Designing a minibinder against a Halostella NAD-binding protein

A leucine sits on a helix at the heart of this site, an oily side chain with arginines and acidic residues close by. It belongs to our target, an NAD-binding protein from Halostella, possibly just one domain of it. Every structure and binding effect described here is computed, and none has been measured.

The target sequence: MGEALRPDVERGATTCVVGNDAVAVDLAERLAGQTTAVLVSPDADVVADADRRGLDARLADVTDPRALEDAGASAADVLVAGFRRDERNILLAQIAKTGFDTGTVVVRLDDPDLRDAFDDIGVETVCVTSVVADELAGRVM

The starting binder, 65 residues long: GNARYVEVVISSLERIIEKFKNKIDKPVIEDVLEQLEEIKESEEEDPEIFSQLYKIAEAIADQIS

Predicted starting complex, target first:
């Protein structure tokens, strides 16, 4: 038994994943089995791929908070800031937590040193570098 | 409008600069703070404001990493 989902991510919750790569799409697909999940992406090819998988995917300019609101991101119980670029995820998390007042915000990070950027706003962080290294080390050992 | 979100983002970037100032070159800090002040003084309906804020965030993140 690895890490469990947080207690406040329950059946019936609305989860919004914001991103533009295979991780974001796969995550949205996994969450759609347990929640009402929406993928919001600035990349039309990503939205088309998600649509082919049967996901609720919406195209939006994710740098514009009004566009995020129109896509339904501001109404989500849980938002995942899931881009590969840490600076995109930092600003998106701030908009979500302090602008939309989203209850749970989870942030994808590559650089563990940037984790401290979130100390005062109460978001959860996942350091992809640490997770991947831990998994690979477990396979080598 | 977007004015509230601009304030939220600027406040966040200023806090990040203060927290990580020992990892950021002083000329970069001075340049970023000047740009943030210019944005505070500009019309908040400028469609380029968030593009500018994301570029500032990128400059800060490049210094920290």
């Amino acid at each position: 038994m690895g890490e469990a989902l947080r207690p406040d991510v329950e059946r019936g919750a609305t989860t919004c994943v914001v991103g533009n790569d295979a991780v974001a799409v796969d995550l949205a697909e996994r969450l759609a089995g347990q929640t009402t999940a929406v993928l919001v992406s600035p990349d039309a090819d990503v939205v088309a791929d998600a649509d082919r998988r049967g996901l609720d995917a919406r195209l939006a300019d994710v740098t514009d908070p009004r566009a995020l609101e129109d896509a339904g991101a501001s109404a989500a119980d849980v938002l995942v800031a899931g881009f590969r670029r840490d600076e995109r995820n930092i600003l998106l998390a701030q908009i979500a937590k302090t602008g939309f007042d989203t209850g749970t915000v989870v942030v994808r990070l590559d650089d563990p040193d940037l984790r401290d950027a979130f100390d005062d706003i109460g978001v959860e962080t996942v350091c992809v570098t640490s997770v991947v290294a831990d998994e690979l080390a477990g396979r080598v050992m | 409008g977007n004015a509230r979100y601009v304030e939220v983002v600027i406040s966040s970037l200023e806090r990040i600069i203060e927290k990580f100032k020992n990892k950021i070159d002083k000329p970069v800090i001075e340049d970023v703070l000047e740009q943030l002040e210019e944005i505070k003084e500009s019309e908040e309906e400028d469609p380029e404001i968030f593009s500018q804020l994301y570029k500032i965030a990128e400059a800060i993140a490049d210094q920290i990493s």

That leucine is the target's Leu91. The binder's first helix runs past it, from the target's Gly99 and Phe100 to an acidic stretch around Asp116. The binder's third helix faces the target's Thr63, Pro65, Arg85 and Arg88. Each variant below makes its mutations in the baseline, meaning the best binder so far.

1. N2I and Y54E. The binder's Asn2 only grazes the target near Pro65, while Tyr54 lies against the target's Thr63, Arg88 and Leu91. The computed call on this pair is worse, so the baseline stays. Ile2 reaches the target's Arg66, and Glu54 forms a salt bridge with Arg88 but gives up Thr63 and Leu91. In this setting, the new charge pair may not repay the lost packing.

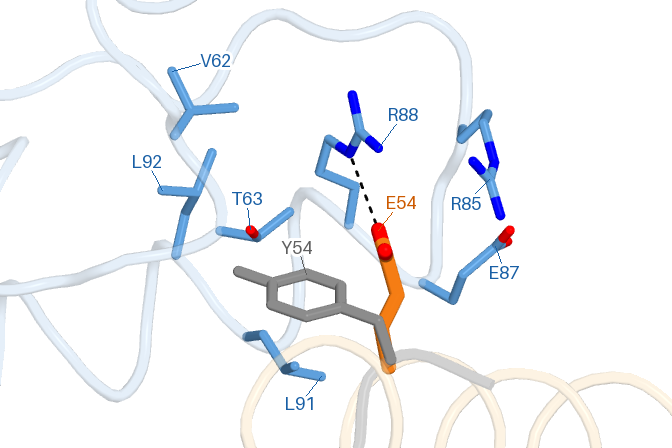
Y54E beside the target's Thr63, Arg88 and Leu91, with the old side chain gray, the new one orange and target residues blue. Throughout, dashed lines are the polar contacts of just the one model drawn; a bond that most other predictions lack is treated as absent in the text.

2. L13V and F50R. The binder's Leu13 touches the target's Leu91, and Phe50 rests on its Pro65. Should these mutations be adopted, the target is expected to be held far more weakly, so they are dropped. No reliable bound arrangement emerges. Shortening one nonpolar contact and putting a charge into another could each do harm.

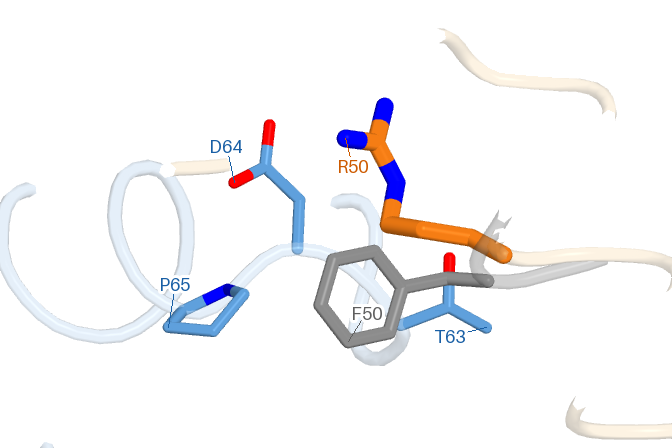
F50R near the target's Thr63, Asp64 and Pro65.

3. Y5H and E58K. The binder's Tyr5 nestles among the target's Pro65, Ile95, Gly99 and Phe100 and hydrogen bonds to Glu69. Glu58 pairs with the target's Arg85 but also sits against the like-charged Glu87. Where both mutations are made, predicted affinity falls sharply, and neither is kept. The binder's placement becomes uncertain, perhaps because a smaller ring and a reversed charge disturb both helices at once.

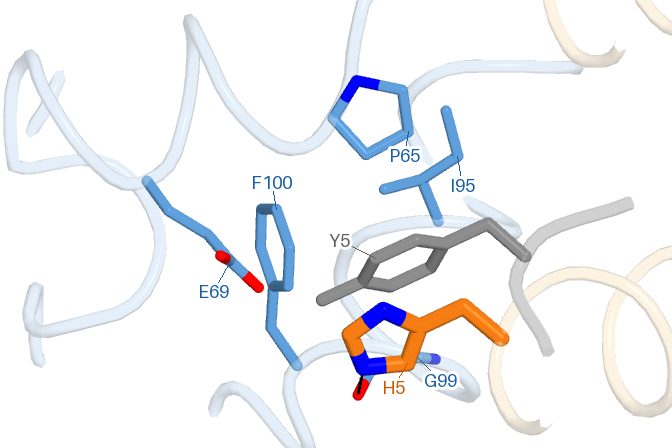
Y5H among the target's Pro65, Glu69, Ile95, Gly99 and Phe100.

4. I16L and Y54R. The binder's Ile16 meets the target's Ala117, and Tyr54 spans its Thr63, Arg88 and Leu91. The predicted change in binding is a decrease, leaving the baseline as it is. Leu16 still meets Ala117. Arg54 keeps Thr63 and Leu91 but loses Arg88, plausibly through repulsion between the arginines. The binder's Tyr5 also comes away from the target's Ile95.

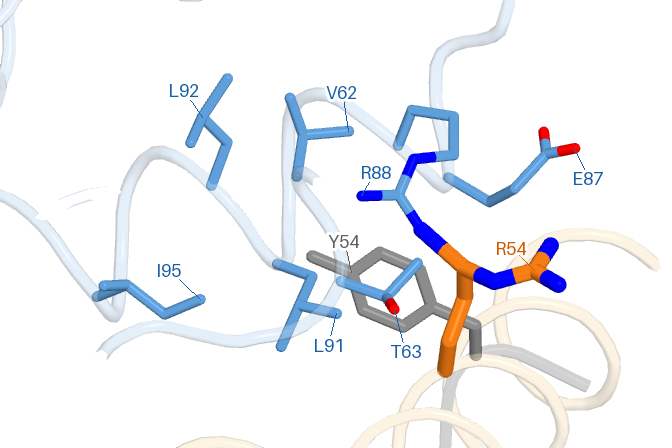
Y54R with the target's Thr63, Arg88 and Leu91.

5. N2D and E58K. The binder's Asn2 hardly reaches the target, while Glu58 lies between the target's Arg85 and Glu87. After these mutations, modelled affinity is lower, and both are set aside. Asp2 finds no lasting partner. Lys58 touches Glu87, but the salt bridge to Arg85 becomes a close approach of two positive charges, a likely cost here. The binder's Tyr54 gains a hydrogen bond to the target's Arg88, while Tyr5 loses Ile95.

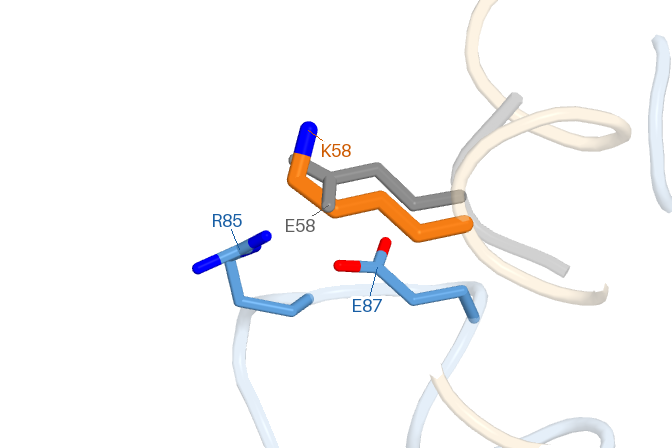
E58K beside the target's Arg85 and Glu87.

6. F20W and A57G. The binder's Phe20 covers the target's Ala117, and Ala57 touches its Leu91. The prediction comes out far worse, so the baseline holds. There is no dependable complex to inspect. Tryptophan may be too bulky here, and glycine both removes a methyl contact and tends to loosen a helix.

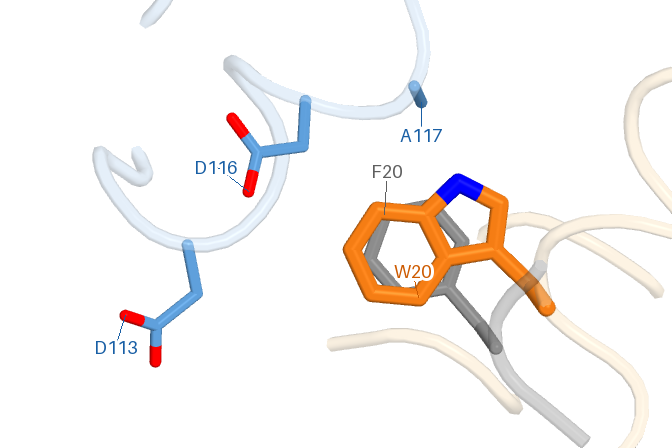
F20W near the target's Asp113, Asp116 and Ala117.

7. S12L and F50Y. The binder's Ser12 hydrogen bonds to the target's Gln94, and Phe50 sits on its Pro65. With this pair, the binder is expected to grip far more weakly, and it is discarded. The modelling settles on no trustworthy fit. Both side chains grow, so crowding is a reasonable guess, though either could be responsible.

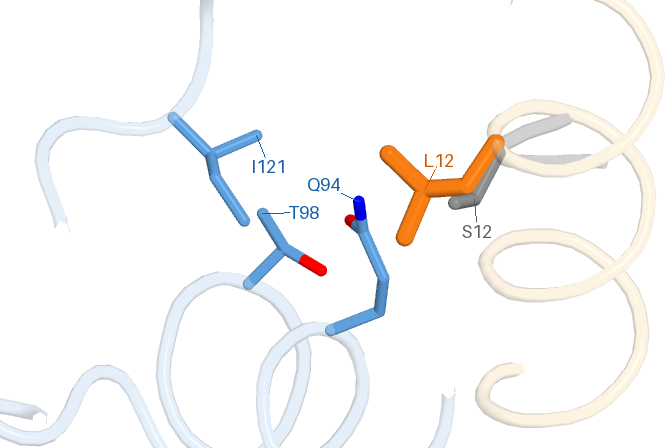
S12L laid onto the earlier design's pose, with the target's Gln94, Thr98 and Ile121.

8. R4K and K19H. The binder's Arg4 lies over the target's Gly99, while Lys19 touches its Asp116 and forms a salt bridge with Asp119. Where these mutations are made, computed affinity slips, so the starting design remains the baseline. Lys4 only skims Gly99, and His19 only skims the target's Asp113 and Ala117. Histidine is shorter than lysine and mostly neutral, which probably explains the missing salt bridge.

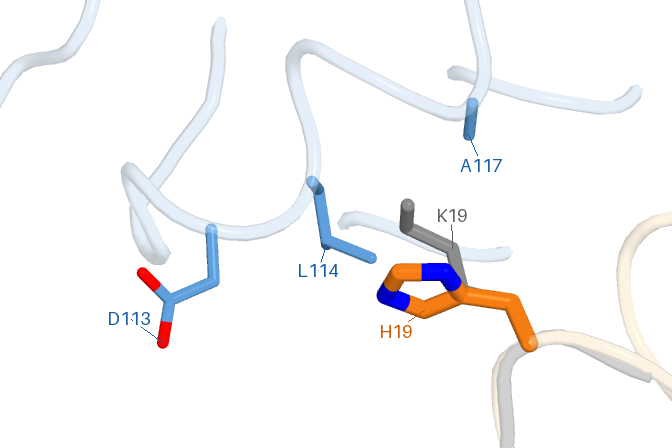
K19H near the target's Asp113, Leu114 and Ala117, with the old binder laid onto the new pose.

9. S12G and F50M. Again the binder's Ser12 starts out bonded to the target's Gln94, and Phe50 against its Pro65. The predicted change in binding is a large increase, and this variant becomes the baseline. Gly12 gives up the hydrogen bond and just brushes the target's Ile90, Leu91 and Gln94. Met50 meets the target's Asp64, and the binder's Arg15 gains a hydrogen bond to the backbone of Ala117. Less bulk at 12 and a flexible nonpolar chain at 50 may let the helices settle more comfortably, though the credit cannot be divided.

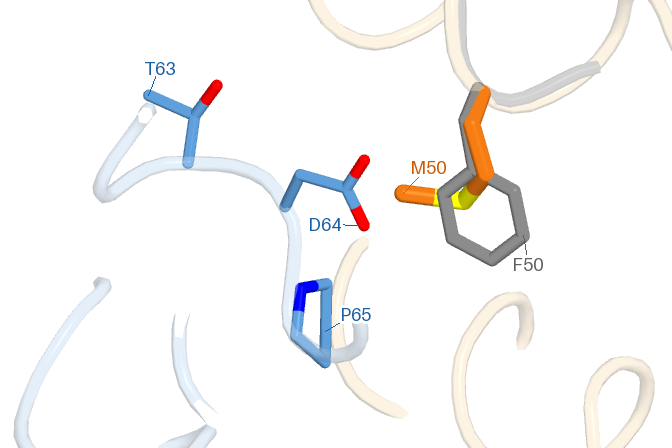
F50M by the target's Thr63, Asp64 and Pro65, with the old binder laid onto the new pose.

10. Y54E and E58K. In the new baseline, the binder's Tyr54 touches the target's Asp61 and Thr63, and Glu58 has no regular partner. After these mutations, predicted affinity is higher, and both are carried forward. Glu54 forms salt bridges with the target's Arg85 and Arg88, and Lys58 lies against Glu87, although the binder's Arg15 loses its backbone bond. Both mutations appeared in weaker variants earlier. The likely difference is context: Tyr54 no longer has a Leu91 contact to lose, and Glu58 no longer has a salt bridge.

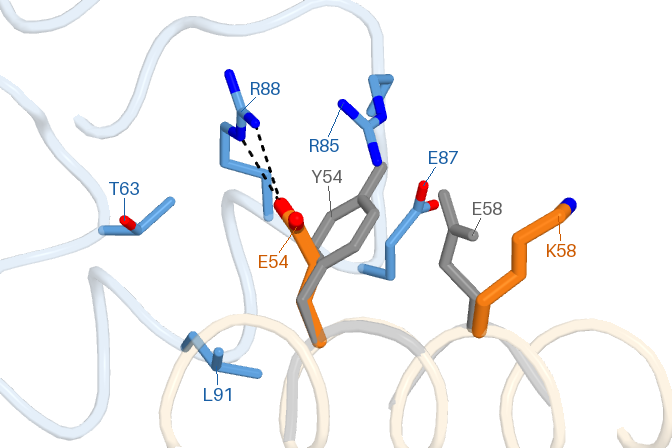
Y54E and E58K facing the target's Arg85, Glu87 and Arg88, with the old binder laid onto the new pose.

11. K23R and E54Q. The binder's Lys23 by now makes no consistent contact, while Glu54 engages the target's Arg85 and Arg88. The computed call is far worse, and the baseline is unchanged. The binder cannot be placed with confidence. Glutamine has glutamate's shape without its charge, so lost salt bridges are the natural suspect, although K23R is not tested alone.

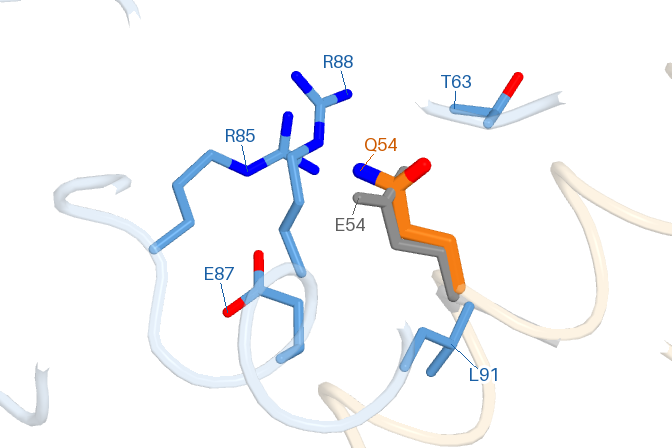
E54Q laid onto the earlier design's pose, with the target's Arg85, Glu87 and Arg88.

12. I16L and A57M. The binder's Ile16 touches the target's Ala117, and Ala57 now faces its Glu87. Should these be adopted, the predicted hold on the target is far weaker, so both are left behind. No convincing binding mode remains. Methionine may not fit where alanine did, and I16L, now in a second weaker variant, may contribute too.

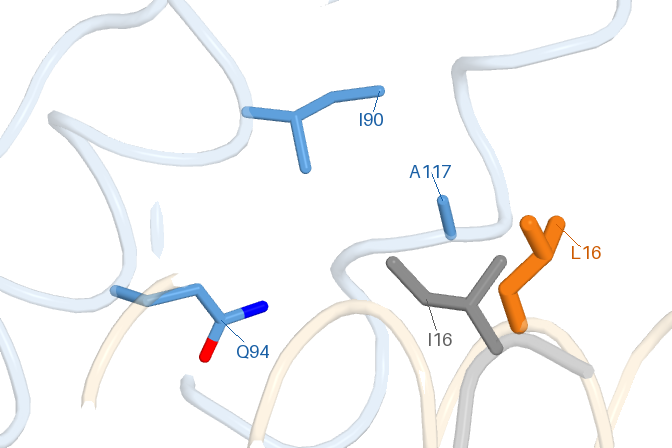
I16L laid onto the earlier design's pose, with the target's Ile90, Gln94 and Ala117.

13. F20Y and D46V. The binder's Phe20 lies on the target's Asp116 and Ala117, while Asp46 has no stable contact. With both mutations, modelled affinity climbs, and they join the baseline. Tyr20 stays on Ala117 and hydrogen bonds to the target's backbone at Asp113 and Ala117. Val46 meets the target's Pro65, the binder's Pro47 reaches Asp64, and Met50 reaches Ile95. Both plausibly help: a hydroxyl finds backbone partners, and a nonpolar side chain replaces an acid near the proline ring.

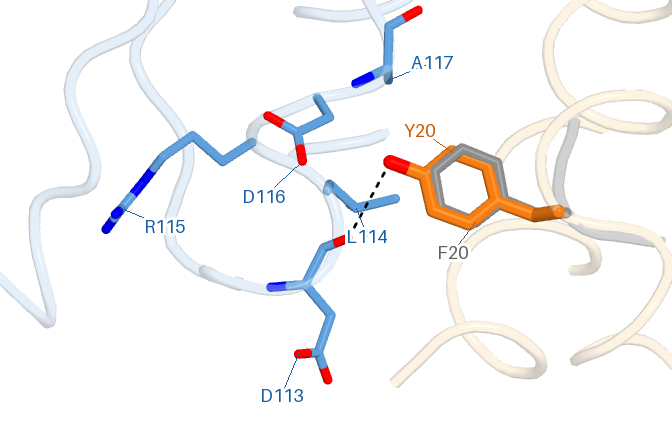
F20Y alongside the target's Asp113, Asp116 and Ala117.

14. R15T and I16V. The binder's Arg15 forms a salt bridge with the target's Asp120, and Ile16 contacts its Ala117. The expected change in binding is a decrease, so neither is retained. Thr15 and Val16 scarcely reach those partners, and the binder's Tyr20 loses its bond to the target's Asp113 backbone. The shorter side chains seem unable to span the gap, and threonine has no charge to offer.

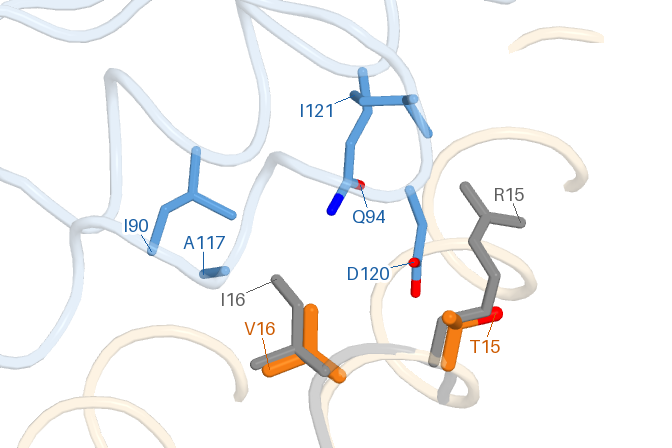
R15T and I16V opposite the target's Ala117, Asp120 and Ile121.

15. A3D and K21D. Neither the binder's Ala3 nor its Lys21 keeps up any contact with the target. After these mutations, predicted affinity is about the same, and the baseline stays. Asp3 forms a salt bridge with the target's Arg66, while Asp21 remains unpartnered. The new contact brings no evident gain, perhaps because water competes well for charges at the rim of an interface.

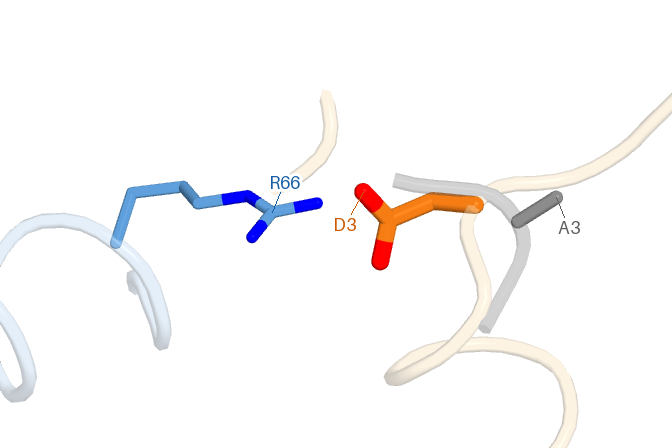
A3D next to the target's Arg66.

16. Y5H and P47V. The binder's Tyr5 touches the target's Pro65, Ile95, Gly99 and Phe100 and hydrogen bonds to Glu69, while Pro47 meets Asp64. The prediction is worse, and the pair is not adopted. Val47 still meets Asp64, and His5 keeps the hydrogen bond but loses Ile95, suggesting that the smaller ring fills the hollow less well. Farther along, the binder's Ile16, Lys19 and Tyr20 lose contacts with the target's Ala117, Asp119 and Asp113, which the gains at the binder's Arg15 and Met50 apparently do not offset.

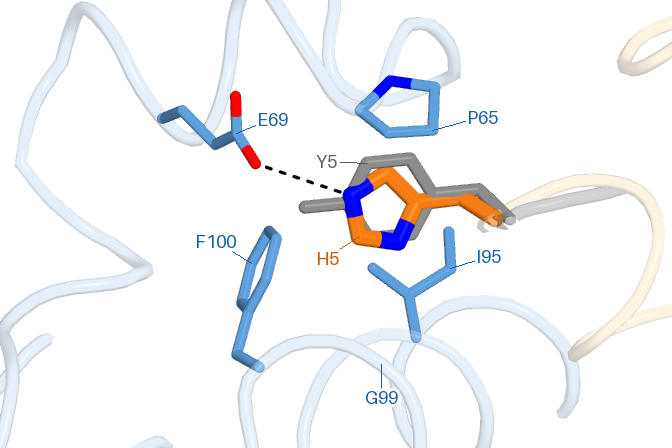
Y5H with the target's Pro65, Glu69, Ile95 and Phe100.

The best design is variant 13, which carries S12G, F20Y, D46V, F50M, Y54E and E58K. It is predicted to bind far better than the start, with a confidently modelled interface.

Its sequence: GNARYVEVVISGLERIIEKYKNKIDKPVIEDVLEQLEEIKESEEEVPEIMSQLEKIAKAIADQIS

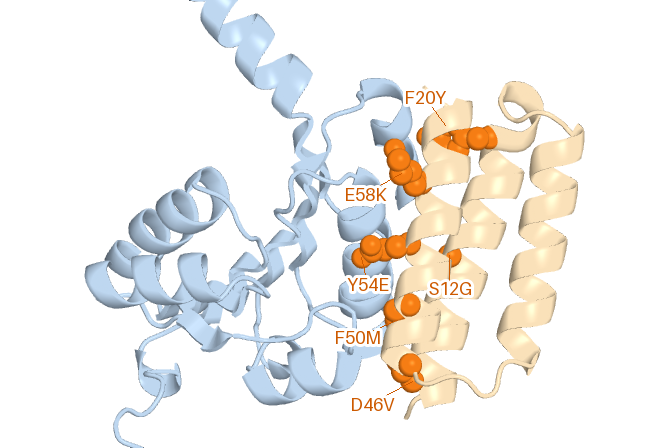
The whole final complex, with the target pale blue, the binder pale orange and the side chains that differ from the start as orange spheres.

So what does this target want? Mutations came in pairs, so preferences at single positions are inferences. On the binder's first helix, the predictions favor tyrosine at 5, filling the hollow by the target's Pro65, Ile95 and Phe100 while bonding to Glu69. Valines at 8 and 9 cover the target's Leu91 to Thr98 stretch, and position 12 does best with glycine. Long positive side chains at 15 and 19 reach the target's Asp120 and Asp119, with Ile16 on Ala117 and Tyr20 bonding to nearby backbone.

On the binder's third helix, the predictions favor nonpolar Val46 and flexible Met50 near the target's Pro65, and alanine at 57. Once Gly12 and Met50 are in place, they favor an acid at 54 for the target's Arg85 and Arg88, together with lysine at 58 beside Glu87.

The predictions argue against extra bulk at binder positions 12, 20 and 57, arginine or tyrosine at 50, histidine at 5, and shorter side chains at 15, 16 and 19. Above all, they argue against neutralizing Glu54 once it sits between the target's arginines.